A phenylalanine on a helix, with charged and polar neighbors around its aromatic ring, marked the binding site on the target, a bacterial muconolactone isomerase domain-containing protein. The binder was an antibody Fv. Every complex described here was modeled, and every binding outcome was predicted from those models rather than measured.

Target sequence: MKILALEVENPACAQTVNPELLREEALAVKQLMQAGWIREIYFHAEAHTAVIVMEAQDRSEAEAFLFGLPLVRSGAIRFDIIPLEPYDGFNRLL

Starting design: VH: QITLKESGPTLVKPTQTLTLTCTVSGFSLTEYIMHWIRQPPGKALEWLGVILPSDSKLYNAAFMSRLTITKDNSKNQVVLTMNNMDPVDTATYYCARTETTVLSFDYWGQGTLVTVSS VL: DIQMTQSPSSLSASVGDRVTITCKASQDILKALAWYQQKPGKAPKLLIYDATNRATGVPDRFSGSGYGTDFTFTISSLQPEDIATYFCQQDFIIRQTFGQGTKLEIK

The predicted pose of the binder on its target:
Amino acid sequence: MKILALEVENPACAQTVNPELLREEALAVKQLMQAGWIREIYFHAEAHTAVIVMEAQDRSEAEAFLFGLPLVRSGAIRFDIIPLEPYDGFNRLL
Amino acid sequence: QITLKESGPTLVKPTQTLTLTCTVSGFSLTEYIMHWIRQPPGKALEWLGVILPSDSKLYNAAFMSRLTITKDNSKNQVVLTMNNMDPVDTATYYCARTETTVLSFDYWGQGTLVTVSS
Amino acid sequence: DIQMTQSPSSLSASVGDRVTITCKASQDILKALAWYQQKPGKAPKLLIYDATNRATGVPDRFSGSGYGTDFTFTISSLQPEDIATYFCQQDFIIRQTFGQGTKLEIK
């Protein structure tokens, strides 16, 4: 299923972020993309928080993959996880 | 003292469902990540799956169709359920924990040998 | 998945020898590598985490090095009690993988 994940920053843990941790994060994201779990990644244009489109079995699997990210494990960020369904509004035309 | 102990049947017939329980003490399942790992006799370790403090789960793709991991935080128990057992599933089954920040396995259970045989 | 390849698969050495085992990851895992010791009939024991850090109570003769894809585990002076199988594990992502192991014997 498609899953939208929206980064939420934790200001109380911002001091845990350093250049080395950010490099670890970028490499982990790259590997999840290469494996096909992360399909697209962007920054929110105003907030500069990550917006991730994933492919996973369910919300639980997506949360587990995202938990593996260094910034999530450090407590610096979390993700709001939004499972998606196919658009079926065209059924209204029947 | 931190302990993990696997319990359940040691002999299972082909096609039956295996249920193993890992009972932990000395730490909270709301704070640590729990894994199931198996080792066929004379072979390498195989990672089966993980359950997070949040109850989110991830399974090895080779087993995900017949594998379920659950936990009960109040009972200090993590449960592995594996359907449709086959003789090739004969192995020692371990539970192990990781911290949330460093994902190496700092504590393991003693393991339980499960034999799948007619 | 991240594949972990150990070398050699087995080795034989004398007491007092320096022993070296290597582990190669199929992709960059930075420092996210652990080494374990497993004696026959026992659960694995963590020796090294984050490629270079000894776990609590682990003797100084055990060390690890490496970064990226190529990692080395070293026993500086082999002791009789070090007979075991040793294996590496990547912990860079939540989906864990293990090396196939290196069986160490004393001549």

Numbering runs sequentially along each chain. Binder residues carry the prefix VH or VL, and all others belong to the target.

At the start, VH I33, VH L52 and VH T100 surrounded that phenylalanine, F67. CDR-H2 lay along the helix from S60 to F65, CDR-H3 reached R73, and VL covered the helical stretch from R23 to Q31.

## Design 1: VH T100Q and VL A32Y

Pairing VH T100Q in CDR-H3 with VL A32Y in CDR-L1 gave a predicted gain over the start. The threonine had touched only F67, whereas the longer glutamine also lay against R73 and hydrogen-bonded to the V72 backbone. The alanine had no steady contact, but the tyrosine rested against E24 and R73 and hydrogen-bonded to E24.

Nearby, VL D91 formed a salt bridge with R73, and the backbones of VL D91 and VL F92 bonded to the same arginine, although VL Q27 left Q31 and VL Y67 left R23. Enclosing R73 probably drove the gain, but neither mutation could be credited alone. Both were carried forward in the new running best.

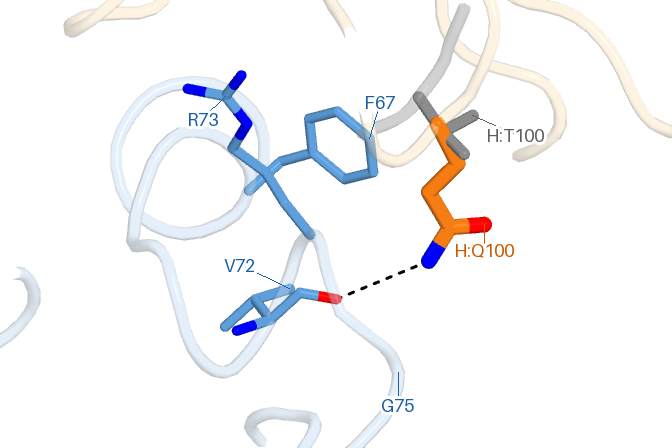
VH T100Q near target F67, V72 and R73, with the old side chain in gray, the new one in orange and target residues in blue. In every panel, a dashed line is a polar contact in that particular model; the discussion ignores those that don't recur across predictions.

## Design 2: VH Q100I and VL F92N

VH Q100I with VL F92N in CDR-L3 was computed to be strongly unfavorable. In the running best, the glutamine engaged F67, V72 and R73, while the phenylalanine covered L27, A28 and Q31. The variant could not be placed reliably on the target, so its contacts were unknown. Giving up a hydrogen-bonding amide and a broad nonpolar ring together may have been too costly.

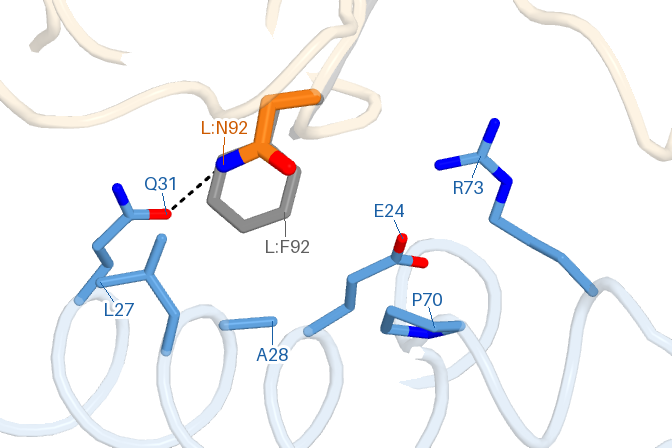
VL F92N with target L27, A28, Q31 and R73.

## Design 3: VH S56T

VH S56T in CDR-H2 brought a predicted loss. The serine had fitted against S60 and E63 and hydrogen-bonded to E63, while the threonine merely touched E63. The bond from VH S54 to E63 also disappeared, as did the contact of VH L52 with A64 and the bond from VH Q100 to V72. Threonine retains a hydroxyl, but its extra methyl group may have kept the loop from presenting it to the carboxylate.

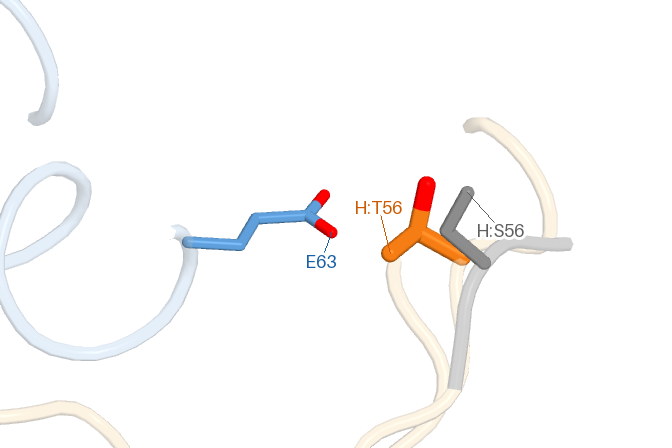
VH S56T beside target E63, with the old binder laid onto the new pose.

## Design 4: VH S56Y and VL R95Q

Combining VH S56Y with VL R95Q in CDR-L3 led to a large predicted loss. The serine had bonded to E63 and the arginine had leaned on F65, but no trustworthy arrangement emerged for their replacements. A tyrosine ring was plausibly too bulky so close to the helix, though the VL mutation may have contributed.

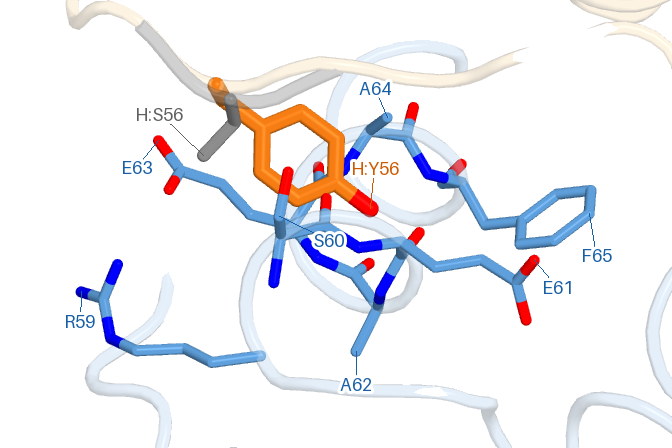
VH S56Y near target S60, E63 and A64, with the variant laid onto the earlier design's pose.

## Design 5: VH S56V and VL K31S

VH S56V together with VL K31S in CDR-L1 was computed to be unfavorable. Valine touched S60, E63 and A64 but had no hydroxyl to offer E63, and the same neighboring contacts vanished as with threonine. The lysine had only grazed E24, and its replacement made no steady contact. New links from VL Y67 to R23 and from VL R95 to E61 did not compensate, suggesting that the hydrogen bonds to E63 were worth more than added nonpolar contact.

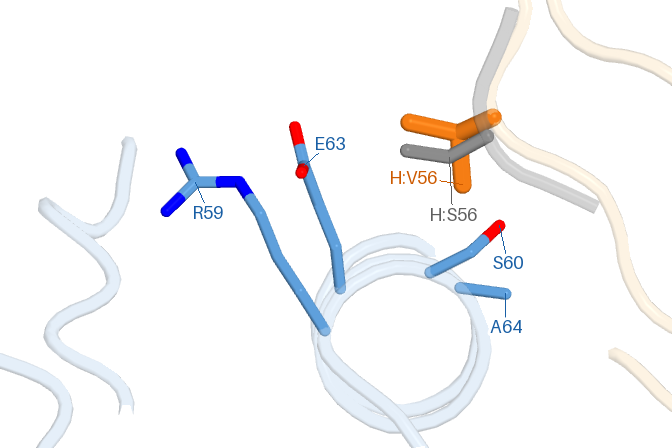
VH S56V with target S60, E63 and A64.

## Design 6: VH Q100I

On its own, VH Q100I produced a predicted loss. Isoleucine stayed on F67 but gave up the glutamine's contact with R73 and its bond to the V72 backbone. VL Y32 also left R73, the VL D91 salt bridge broke, and VL I94 left F65. The amide therefore seemed to help organize both chains around R73. The steeper loss in design 2 implied that VL F92N had done additional harm there.

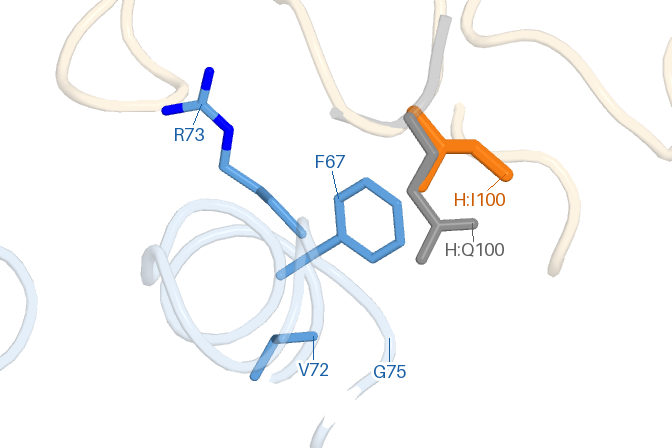
VH Q100I beside target F67, V72 and R73.

## Design 7: VH L103P

VH L103P in CDR-H3 was computed to be neutral. Proline touched R73 as leucine had, although the backbone bonds from VH T101 and VL D91 to R73 were lost, along with the contact of VL Y32 with that arginine. The contacts did not explain why this cost so little. The running best stayed as it was.

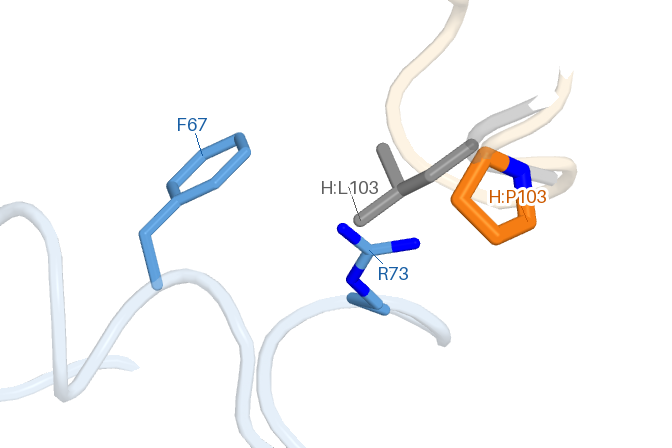
VH L103P with target F67 and R73.

## Design 8: VH I33V and VL F92Y

With VH I33V in CDR-H1 and VL F92Y, predicted binding was essentially unchanged. The smaller valine still reached F67. Tyrosine preserved the ring's contacts with L27, A28 and Q31 and bonded to the backbones of E24 and A28, while the backbone bond to R73 disappeared. VH Q100 also lost its hold on V72 and R73. These changes may have balanced out, and neither mutation was kept.

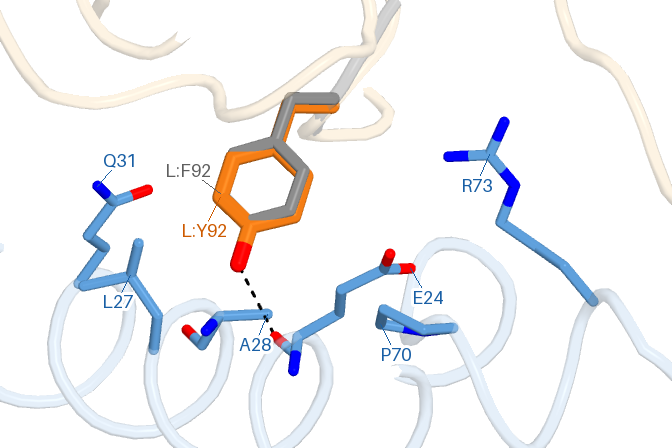
VL F92Y among target E24, L27, A28 and Q31.

## Design 9: VL L30R and VL F92G

VL L30R in CDR-L1 and VL F92G were jointly computed to be unfavorable. Arginine kept the leucine's contacts with E24 and L27 and added a hydrogen bond to Q31. Glycine, lacking a side chain, abandoned the ring's patch on L27, A28 and Q31 and only brushed G68 and R73. Although VL I94 gained contact with A64, the missing ring probably outweighed the additions.

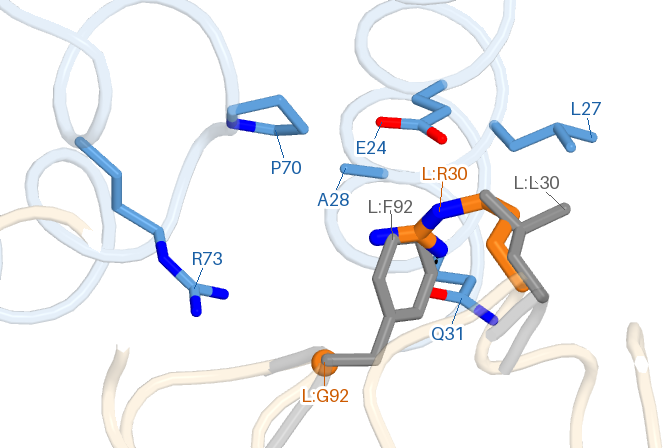
VL F92G and VL L30R near target E24, L27, A28 and Q31.

## Design 10: VL F92L and VL I93V

The adjacent CDR-L3 mutations VL F92L and VL I93V gave a predicted loss. Leucine retained the backbone bond to R73 but no longer covered L27, A28 or Q31. Valine settled against Q31, which the isoleucine had hardly reached. Meanwhile, VH Q100 and VL Y32 slipped off R73, and the bond to V72 was lost. Hydrophobicity alone seemed insufficient at VL 92, where a flat aromatic ring could span more of the helix.

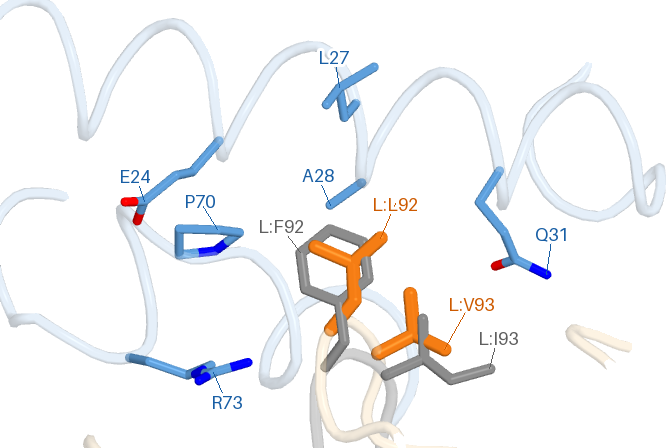
VL F92L and VL I93V with target L27, A28, Q31 and R73.

## Design 11: VH T101M

VH T101M in CDR-H3 made no appreciable difference to the prediction. Methionine, like threonine, touched S74 and bonded to R73 through its own backbone, and VH Q100 gained a bond to the R73 backbone. A main-chain interaction can survive a change of side chain, which may explain the tolerance. The mutation was not carried forward.

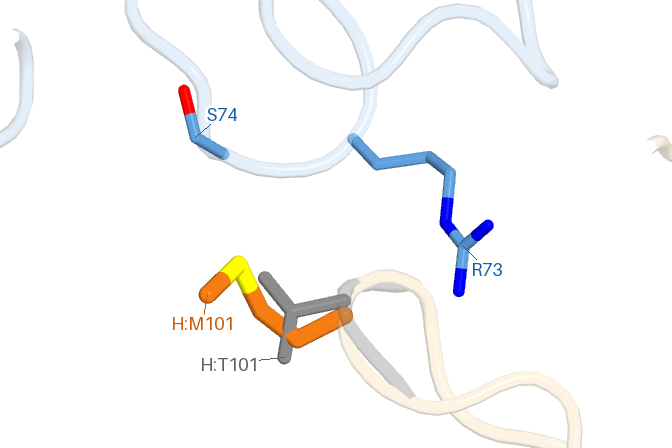
VH T101M beside target R73 and S74.

## Design 12: VH Q100I and VL I94L

For VH Q100I combined with VL I94L in CDR-L3, the computed effect was unfavorable. VH I100 again touched only F67, and VL L94 met A64 and F67 in place of F65. VL D91 lost both its salt bridge and its backbone bond to R73, while VL D28 left L27. More nonpolar contact around F67 apparently could not replace the polar network at R73.

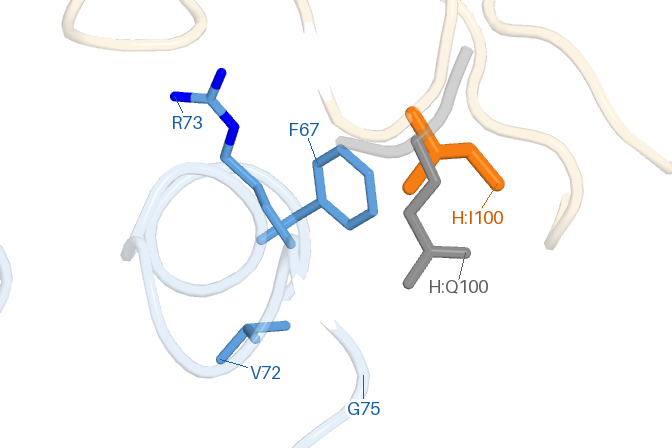
VH Q100I with target F67, V72, R73 and G75.

## Design 13: VH L52N and VH D55E

In CDR-H2, VH L52N and VH D55E together caused a large predicted loss. Leucine had rested on A64 and F67, whereas asparagine scarcely reached A64. The aspartate had only skimmed S60, and glutamate found no steady partner. The bonds from VH S56 to E63 and from VL F92 to R73 also went, as did the contact of VH Q100 with R73. Placing a polar amide at a hydrophobic patch was the likelier cause, though it was not tested alone.

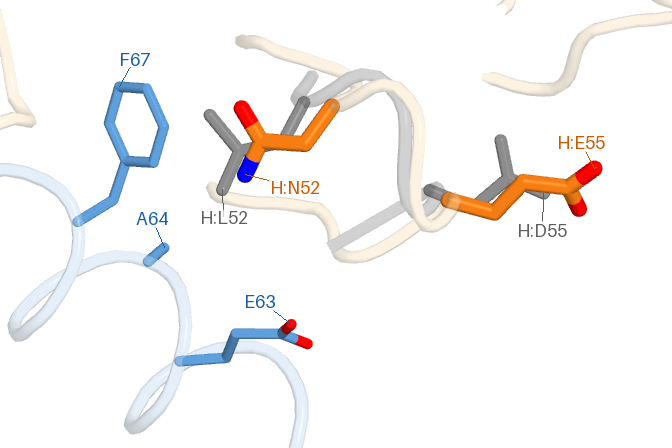
VH L52N and VH D55E near target E63, A64 and F67.

## Design 14: VH L103Q

VH L103Q was computed to be favorable and joined the running best. Glutamine lay against R73 just as leucine had. Around it, VH T101 gained a bond to the R73 backbone and VL I94 reached A64, while VL F92 lost its backbone bond to R73. A polar side chain may have suited these charged surroundings better than leucine or proline, but the direct contact did not distinguish them.

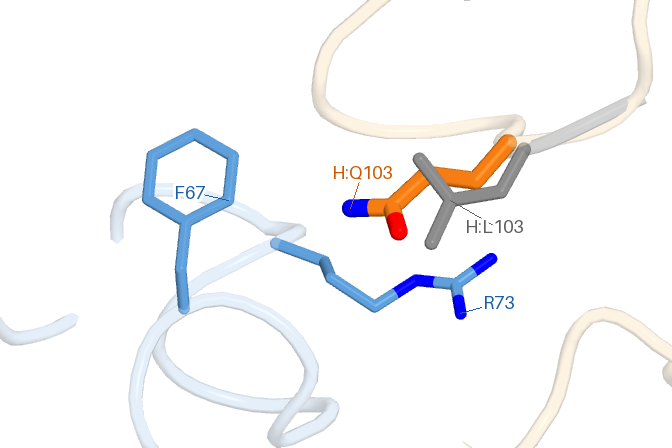
VH L103Q beside target F67 and R73.

## Design 15: VH S56R and VL T52D

VH S56R with VL T52D in CDR-L2 was computed to be strongly unfavorable. Arginine formed a salt bridge with E63, but it lost the serine's contact with S60 and brought its positive charge close to R59. VL R95 also left F65. Neither residue at VL 52 touched the target steadily. Bulk and charge repulsion at VH 56 probably outweighed the salt bridge, although an indirect effect from VL remained possible.

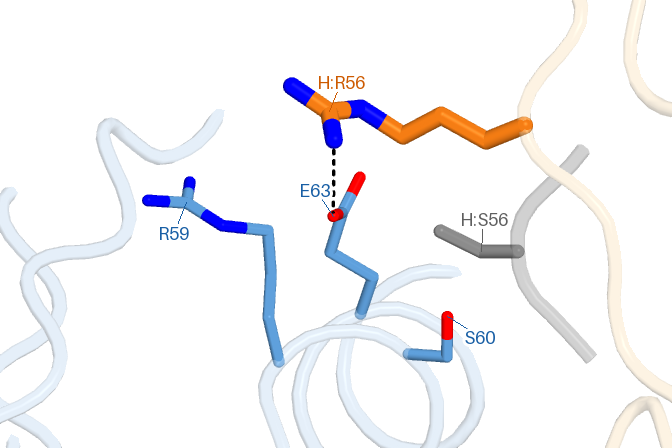
VH S56R with target R59, S60 and E63.

## Design 16: VH T101R and VL I94P

VH T101R and VL I94P yielded a predicted gain, and both entered the running best. Arginine kept the bond from its own backbone to R73 and lay against that residue, giving up the threonine's bond to the R73 backbone. Proline touched only F65, where isoleucine had also met A64 and F67.

VL R95 left F65, but VL I93 now nestled against A28 and L32, and VL Y67 bonded to E20. Proline restricts the backbone and may have settled CDR-L3 into a better fit, though the two mutations' contributions could not be separated.

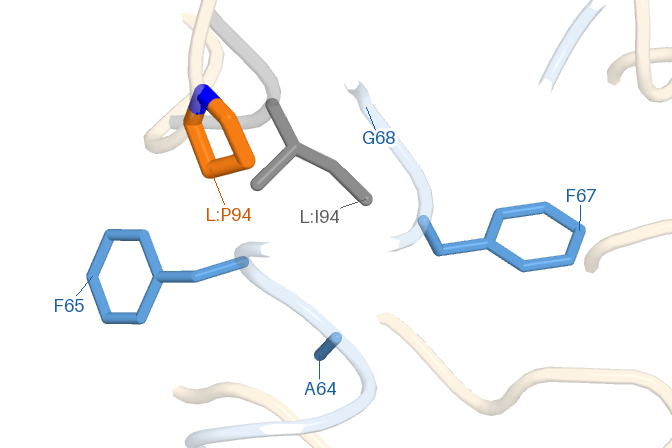
VL I94P near target A64, F65 and F67.

## Design 17: VH Q100T and VL Y32A

VH Q100T and VL Y32A, which restored the starting residues, produced a large predicted loss. Threonine kept F67 but lost V72 and R73, and alanine reached neither E24 nor R73. VL Q27 also parted from Q31, and VH L52 from E63. The glutamine and tyrosine, as a pair, thus appeared to remain important after the later mutations, and both were retained.

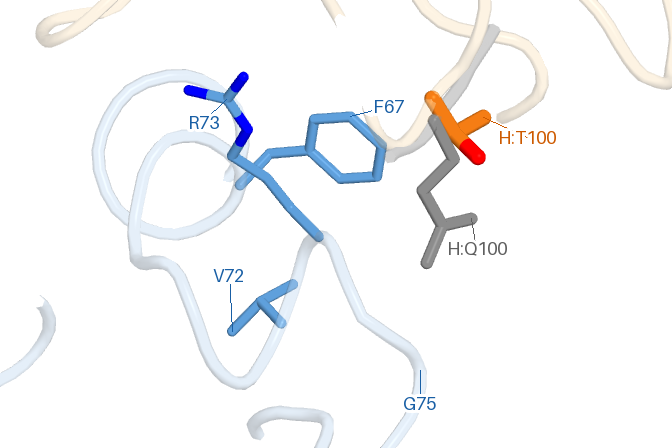
VH Q100T with target F67, V72 and R73.

## The overall best

Design 16 was the overall best, with a large predicted gain over the start and a confidently modeled interface. It carried VH T100Q, VH T101R, VH L103Q, VL A32Y and VL I94P.

Final design: VH: QITLKESGPTLVKPTQTLTLTCTVSGFSLTEYIMHWIRQPPGKALEWLGVILPSDSKLYNAAFMSRLTITKDNSKNQVVLTMNNMDPVDTATYYCARTEQRVQSFDYWGQGTLVTVSS VL: DIQMTQSPSSLSASVGDRVTITCKASQDILKYLAWYQQKPGKAPKLLIYDATNRATGVPDRFSGSGYGTDFTFTISSLQPEDIATYFCQQDFIPRQTFGQGTKLEIK

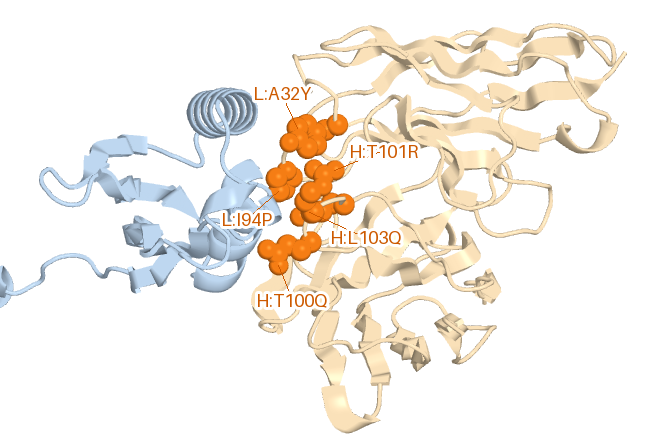
The whole final complex, with the target in pale blue, the binder in pale orange and side chains that differ from the start as orange spheres.

## What this target wanted from a binder

The predictions favored enclosing R73 with both chains. Glutamine at VH 100 spanned F67 and R73 while bonding to the V72 backbone, tyrosine at VL 32 linked R73 to E24, and VL D91 supplied the opposite charge. Glutamine was preferred at VH 103. VH 101 held R73 through its backbone and tolerated different side chains, with arginine favored in combination with proline at VL 94.

Elsewhere, the predictions favored hydrophobic side chains at VH 33 and VH 52 against F67, and an aromatic ring at VL 92 across L27, A28 and Q31. Small serines at VH 54 and VH 56 supplied hydrogen bonds to E63, and every design that replaced VH S56 brought a predicted loss.

The changes to avoid, on these predictions, were branched or bulky residues at VH 56, especially a positive charge near R59, and isoleucine at VH 100. Nonaromatic residues at VL 92 and a polar residue at VH 52 also looked unfavorable, although that evidence came from paired mutations.